# Designing an antibody Fv against a FeoA-like protein

The target is the ferrous iron transporter FeoA-like domain-containing protein from Bacillota.

Target sequence (residues named without a prefix): MALTKLGPGKNCRIKKINAGMMATKRLYEMGLNTGSKIKVVKNDIGPVIVSIYGNKIALGRGLAEKIIVVN

Starting Fv (heavy chain H: and light chain L:, each numbered sequentially): VH: EVQLVESGGGLVQPGGSLRLSCAASGFTLSSYLMNWVRQAPGKGLEWVGQISTEIDDSTTHYAESVKGRFTISRDDSKNSLYLQMNSLKTEDTAVYYCAREADYDEDKREYWGQGTTVTVSS VL: DIVMTQTPLSLSVTPGQPASISCKSSQSLVLVIGEGGLNWVLQKPGQSPQRLIYETSNRDSGVPDRFSGSGSGTDFTLKISRVEAEDVGVYYCMQSYSLWTFGQGTKLEIK

The predicted pose of the binder on its target:
Amino acid sequence: MALTKLGPGKNCRIKKINAGMMATKRLYEMGLNTGSKIKVVKNDIGPVIVSIYGNKIALGRGLAEKIIVVN
Amino acid sequence: EVQLVESGGGLVQPGGSLRLSCAASGFTLSSYLMNWVRQAPGKGLEWVGQISTEIDDSTTHYAESVKGRFTISRDDSKNSLYLQMNSLKTEDTAVYYCAREADYDEDKREYWGQGTTVTVSS
Amino acid sequence: DIVMTQTPLSLSVTPGQPASISCKSSQSLVLVIGEGGLNWVLQKPGQSPQRLIYETSNRDSGVPDRFSGSGSGTDFTLKISRVEAEDVGVYYCMQSYSLWTFGQGTKLEIK
Repeated sequence: MALTKLGPGKNCRIKKINAGMMATKRLYEMGLNTGSKIKVVKNDIGPVIVSIYGNKIALGRGLAEKIIVVN
Repeated sequence: EVQLVESGGGLVQPGGSLRLSCAASGFTLSSYLMNWVRQAPGKGLEWVGQISTEIDDSTTHYAESVKGRFTISRDDSKNSLYLQMNSLKTEDTAVYYCAREADYDEDKREYWGQGTTVTVSS
Repeated sequence: DIVMTQTPLSLSVTPGQPASISCKSSQSLVLVIGEGGLNWVLQKPGQSPQRLIYETSNRDSGVPDRFSGSGSGTDFTLKISRVEAEDVGVYYCMQSYSLWTFGQGTKLEIK
């Protein structure tokens, strides 16, 4: 499912990233790889905020919908 | 060439209804966040609502001033966006624009239509 | 809602002189990655709005380099290094970090 469909407080793993090469590379550099364990902190309106290793990252919704997760 | 063309504006009495259309060309409408924005005579720009992409289940959001009265929808077969306006008030008098929000990965360009005028008057 | 506060609301400038418009947001507009942030939109007389600057400082295609945007977090500025007659209109700051909200607008006139 797209990351934008996962509610606050939910844990998930990244299954794949359906973004272009440059966006995917930047996500990888921030530790958001296939298999990465992340927690959704905020997903209401505006950016999706996730936590990875205790660090909060604000993702634009248009990009967040291209991140496919499993929980 | 990307184009957005609004239509359906006109004169309507308070309490009436009107449906605005926004015909899109040069891109797939369902792949972008789409916004309605209005401008009352002599006033600034006011956001009205948004419909999300098909992948994000076409979720809609509305300004508090129009919530419960206005409905945004999309017809993918016609590549067209709609604003259904019910229970219209004189303060809804404005030029209404549709606008395409930029996408980080696809196309960062923002586009606006020419606008269509709605006048709510008794 | 994210409130955008714009100053001044009106500006009268001699051609060739600089102009500066301030915008403050009620919360931080910082994204780590993705589209969104602080934009500047111009509406020329009788025309539809047209975005000039996105993500604080990036000029849209065809926007002259006399337009520059700057700022961080909650405080943003649009500068025009040398105002020309074609620059007249109303300038809005607008955030696309979340659901769009606009500043009040700044009317730029030539004196």

All structures and binding effects here are predicted by computer, not measured.

## The CDR-H3 aspartates and the light-chain loops

Q: Is binding to the target preserved in the variant with H:D105H and L:Y97I?

A: No, predicted binding is reduced, and the starting design remains the running best. H:D105 lies against A19, hydrogen-bonds to the G20 backbone and forms a salt bridge with K66, while L:Y97 rests on P47. The variant cannot be placed reliably on the target. Losing the acid, the aromatic ring or both could be responsible.

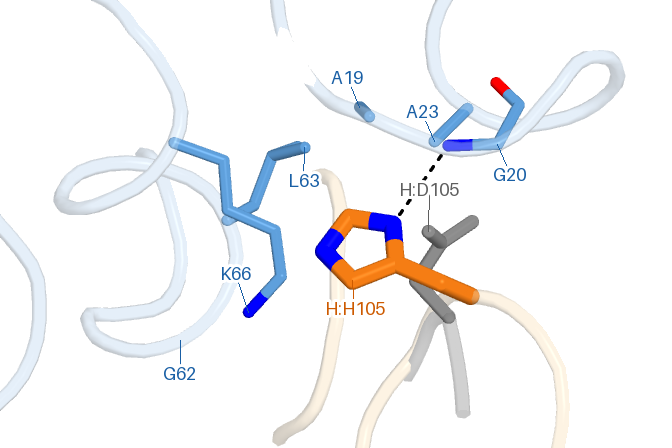
H:D105H near target A19, G20 and K66, with the old side chain gray, the new one orange and target residues blue. Throughout, dashed lines are the polar contacts of just the one model drawn; the text follows the consensus of the predictions, so the two can differ.

Q: Up, down or flat: where does binding go after H:D103W and L:I33Y?

A: Down, by prediction, so neither is kept. H:D103 pairs with K66, and L:I33 nestles among R26, L27, M30 and L63. Tryptophan gives up the charge and tyrosine may crowd the pocket, but with no dependable model of this variant, both explanations are inferences.

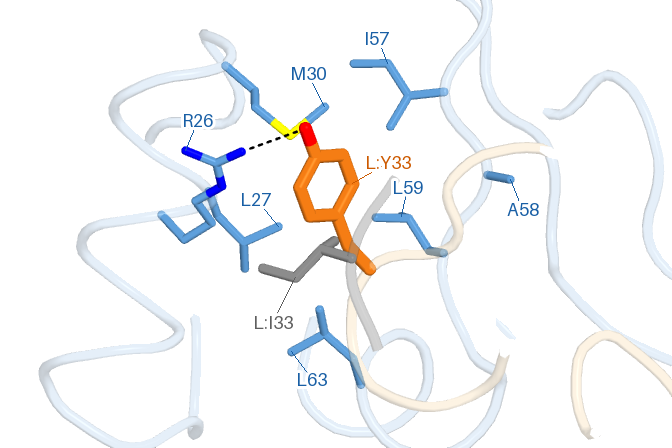
L:I33Y among target R26, L27, M30 and L63.

Q: Could you say whether H:D105N with L:V32T is a favourable change?

A: It is predicted to be neutral, and the start stays in place. H:N105 retains the contacts with A19, G20 and K66, minus the salt bridge. L:T32 stays against M30 and I57 and adds a hydrogen bond to the A58 backbone, though a backbone bond to R26 goes. L:I33 also gains a backbone bond to A58. Either these similarly shaped replacements both matter little, or their effects cancel.

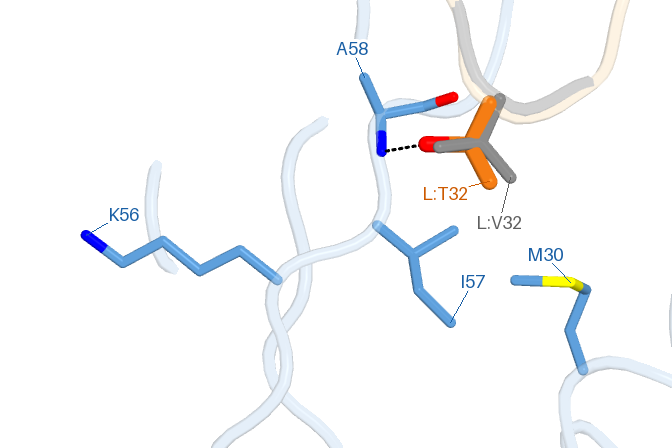
L:V32T beside target M30, I57 and A58.

## Around target R61 and P47

Q: Does the H:D56H variant preserve binding?

A: No, computed binding falls, and the aspartate stays. In CDR-H2, H:D56 hydrogen-bonds to T4 and forms a salt bridge with R61, despite sitting near the acidic E65. The histidine variant's placement is uncertain, but losing the attraction to R61 probably outweighs any relief from repulsion.

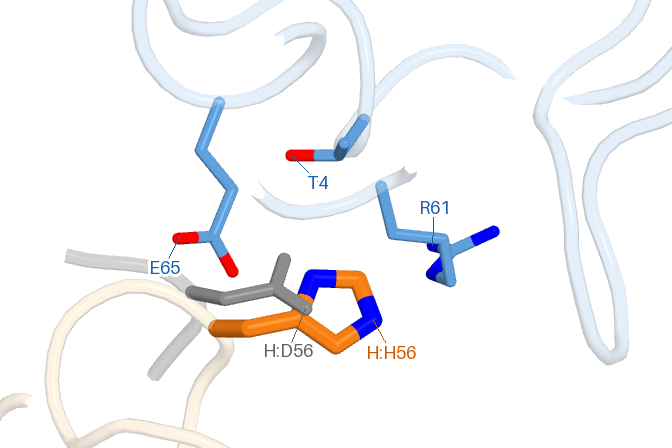
H:D56H near target T4, R61 and E65.

Q: Is binding up, down or flat after L:L31F?

A: Down in the prediction, so the mutation is dropped. L:L31 in CDR-L1 fits against P47, A58 and G60. No trustworthy bound arrangement emerges for phenylalanine, whose larger, rigid ring may not fit so close to the target backbone.

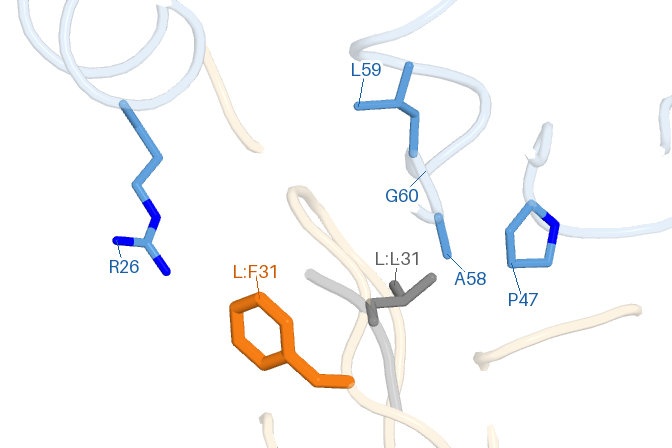
L:L31F near target P47, A58 and G60.

Q: Would you call H:L33Y with L:L31V favourable?

A: Yes, it is predicted to be favourable, and this variant becomes the running best. In CDR-H1, H:L33 has no consistent contact, whereas tyrosine reaches R61 and E65 and hydrogen-bonds to the latter. L:V31 only grazes the surface that leucine covers, while nearby L:I33 gains contact with L59 and a backbone bond to A58. Elsewhere, H:D105 meets A23 and H:D56 loses its bond to T4. The tyrosine is a tempting explanation, but neither mutation is tested alone.

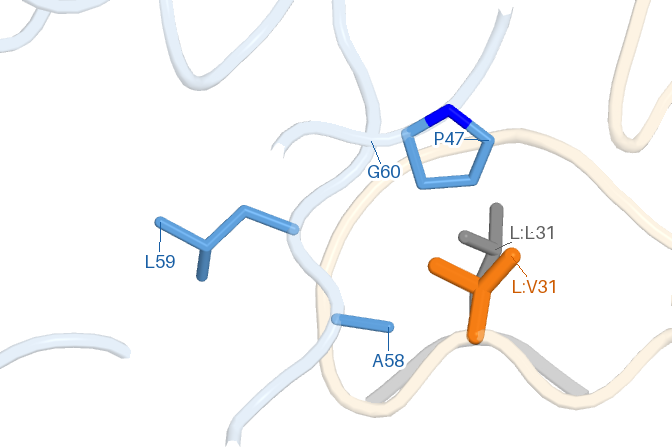
L:L31V beside target P47, A58, L59 and G60.

## CDR-H2 and the hydrophobic light-chain contacts

Q: Is binding preserved when H:T53Y and L:I33Y are added to the running best?

A: No, it is predicted to fall sharply, and both are discarded. H:T53 touches and hydrogen-bonds to E65. L:I33 fills its pocket while its backbone pairs with A58 and G60. The variant yields no reliable complex, and bulk at either site could be the cause. Both variants containing L:I33Y fare worse, which casts suspicion on it without isolating it.

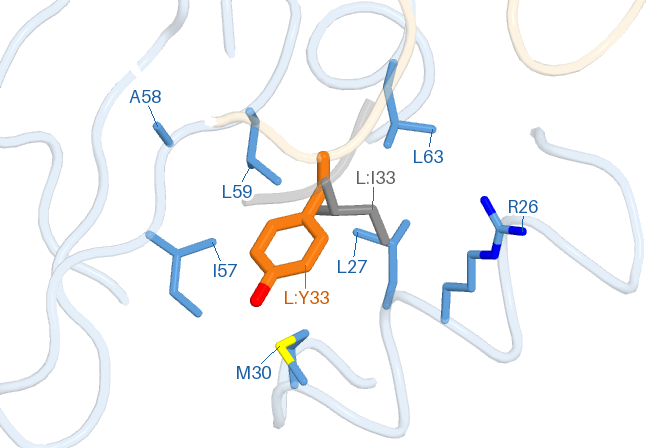
L:I33Y among target R26, L27, A58, L59 and L63.

Q: Up, down or flat after L:L99K?

A: Modelled binding goes down, so leucine stays. Both side chains lie against I45 from CDR-L3. H:W47 gains contact with I45 and H:D56 regains its bond to T4, but H:D105 loses A23 and L:I33 loses L59. A charged lysine is plausibly a poorer partner for the oily I45, even while touching it.

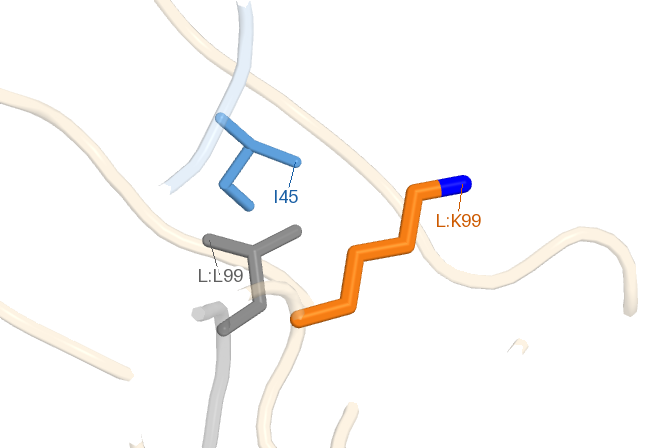
L:L99K beside target I45.

Q: Is H:D56Y a favourable change?

A: No, the prediction is unfavourable, and it is not kept. Tyrosine spreads over T4, R61 and E65 and hydrogen-bonds to R61, but the salt bridge disappears. H:Y33, H:T53 and H:D105 also lose some packing. Together with H:D56H, this suggests that negative charge matters more here than a ring's extra surface.

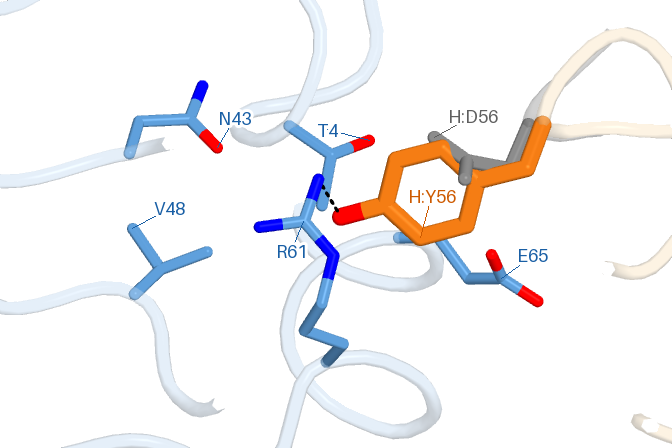
H:D56Y near target T4, R61 and E65.

## The edge of CDR-H3 and the CDR-L1 pocket

Q: Is binding preserved in the H:K108N variant?

A: Yes, predicted binding is essentially preserved, and the running best is unchanged. Neither residue makes a lasting target contact. Hydrogen bonds appear elsewhere, from H:Y104 to R26 and from L:E35 to the L63 backbone, without evident benefit.

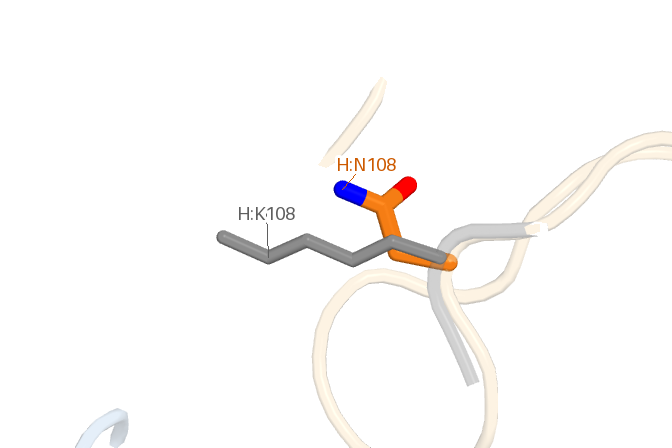
H:K108N, with no target residue close enough to be drawn.

Q: Does H:E106R send binding up or down, or leave it flat?

A: Flat, as computed, so it is not adopted. H:E106 only brushes K66. Arginine puts a like charge near that lysine, while L:V32 regains its backbone bond to R26. Perhaps water screens the repulsion at this peripheral position.

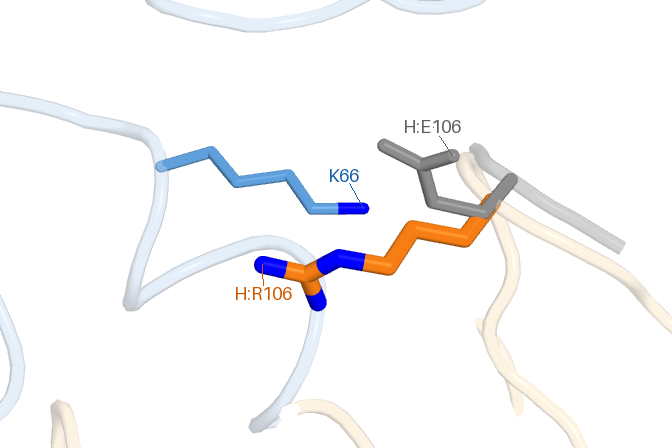
H:E106R near target K66.

Q: Could you say whether L:I33E favours binding?

A: No, it is predicted to be unfavourable, and isoleucine stays. Glutamate keeps the backbone bonds to A58 and G60, touches M30 and even forms a salt bridge with R26. However, it loses L27 and L59, and H:Y104 and H:D105 both lose A23. The salt bridge apparently cannot repay the cost of putting a charge among hydrophobic residues.

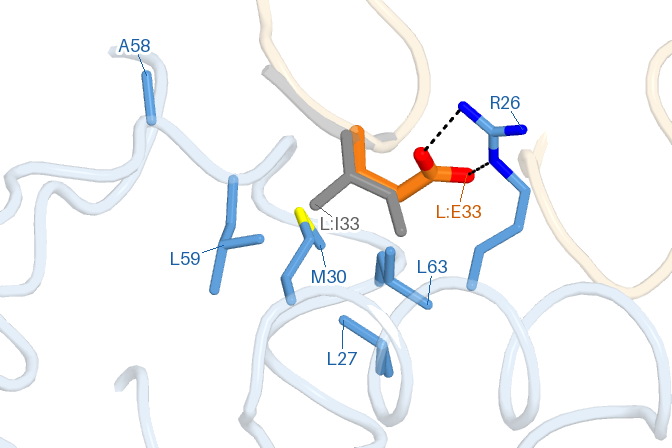
L:I33E among target R26, L27, M30, L59 and L63.

## CDR-L3 and the target's I45 loop

Q: Does binding hold up in the L:Y97Q variant?

A: No, the predicted loss is large, and the mutation is set aside. L:Y97 lies against P47, and aromatic rings are good partners for proline. The variant has no credible bound model, but flexible, polar glutamine probably cannot replace that flat face. The earlier variant containing L:Y97I fits this reading.

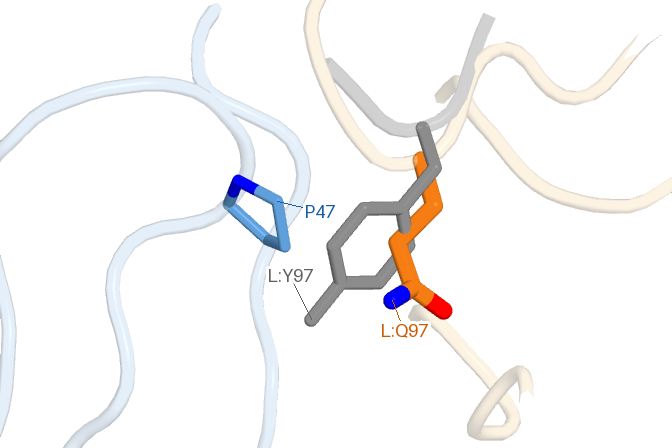
L:Y97Q beside target P47.

Q: Up, down or flat: binding after L:S98K?

A: Flat in the model, so the running best stands. Serine just skims I45 and G46. Lysine settles against I45 but brings its charge near K42, and L:I33 loses contact with L59. The gain and the costs may balance.

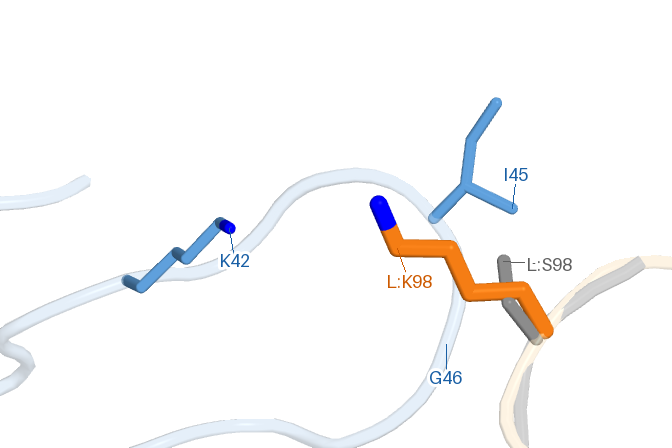
L:S98K near target K42, I45 and G46.

Q: Is L:S98E a favourable change?

A: Yes, the prediction is favourable, and it joins the running best. Like lysine, glutamate is long enough to lie against I45. Its opposite charge may better suit the neighbourhood of K42, although no salt bridge is seen.

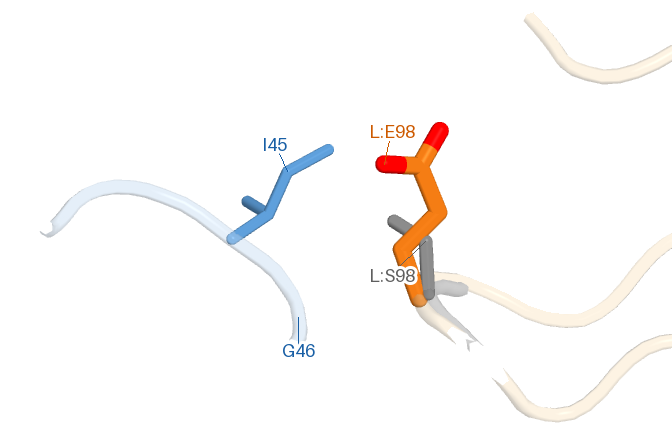
L:S98E beside target I45 and G46.

## The base of CDR-H3

Q: Is binding preserved in the H:E101R variant?

A: Preserved and improved, by prediction, so it is carried forward. H:E101 has no stable contact, and arginine only just reaches G62. Packing appears between H:D56 and E65, H:Y104 and M22, and L:E98 and G46, while L:E35 leaves G60 and G62. The arginine's own contact does not explain the gain, which may be indirect.

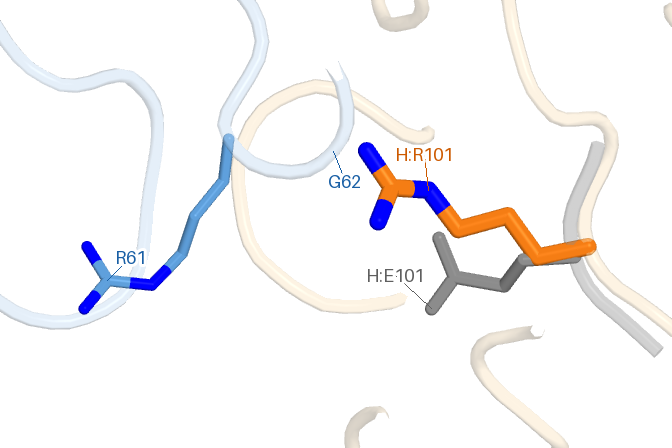
H:E101R near target R61 and G62.

## The whole interface

The best design overall carries H:L33Y, H:E101R, L:L31V and L:S98E. It is predicted to bind far better than the start, with a confidently modelled interface.

Final Fv: VH: EVQLVESGGGLVQPGGSLRLSCAASGFTLSSYYMNWVRQAPGKGLEWVGQISTEIDDSTTHYAESVKGRFTISRDDSKNSLYLQMNSLKTEDTAVYYCARRADYDEDKREYWGQGTTVTVSS VL: DIVMTQTPLSLSVTPGQPASISCKSSQSLVVVIGEGGLNWVLQKPGQSPQRLIYETSNRDSGVPDRFSGSGSGTDFTLKISRVEAEDVGVYYCMQSYELWTFGQGTKLEIK

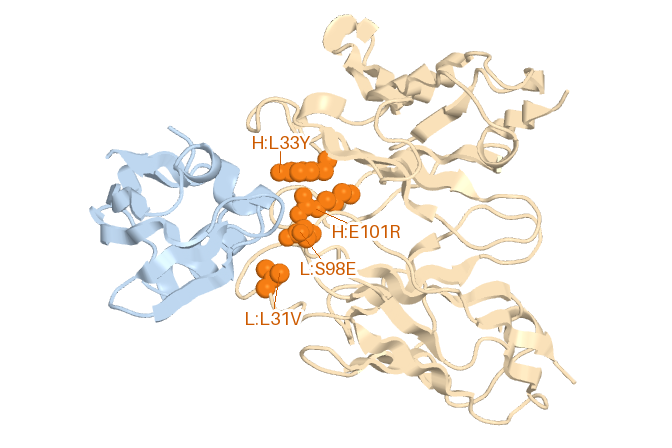
The final complex, with the target pale blue, the binder pale orange and side chains that differ from the start as orange spheres.

What does this target want from a binder? On the light chain, the predictions favour an aliphatic L:I33 among L27, M30, L59 and L63, with the CDR-L1 backbone bonded to A58 and G60. They also favour an aromatic L:Y97 on P47, and a hydrophobic L:L99 alongside an acidic L:E98 at I45.

On the heavy chain, the favoured design meets the target's positive charges with acids: H:D56 at R61, H:D57 at K5, and H:D103 and H:D105 at K66, though the charge on H:D105 may be dispensable. The hydroxyls of H:Y33 and H:T53 engage E65, H:Y104 covers M22, A23 and L63, and H:R101 is preferred to glutamate. H:Y33 and the small L:V31 are supported only as a pair.

The predictions argue against rings replacing H:D56 or L:L31, a polar replacement such as glutamine for L:Y97, glutamate at L:I33 and lysine at L:L99. Extra bulk at L:I33 is also suspect. In these models, a new contact is a poor trade if it displaces chemistry that already suits the site.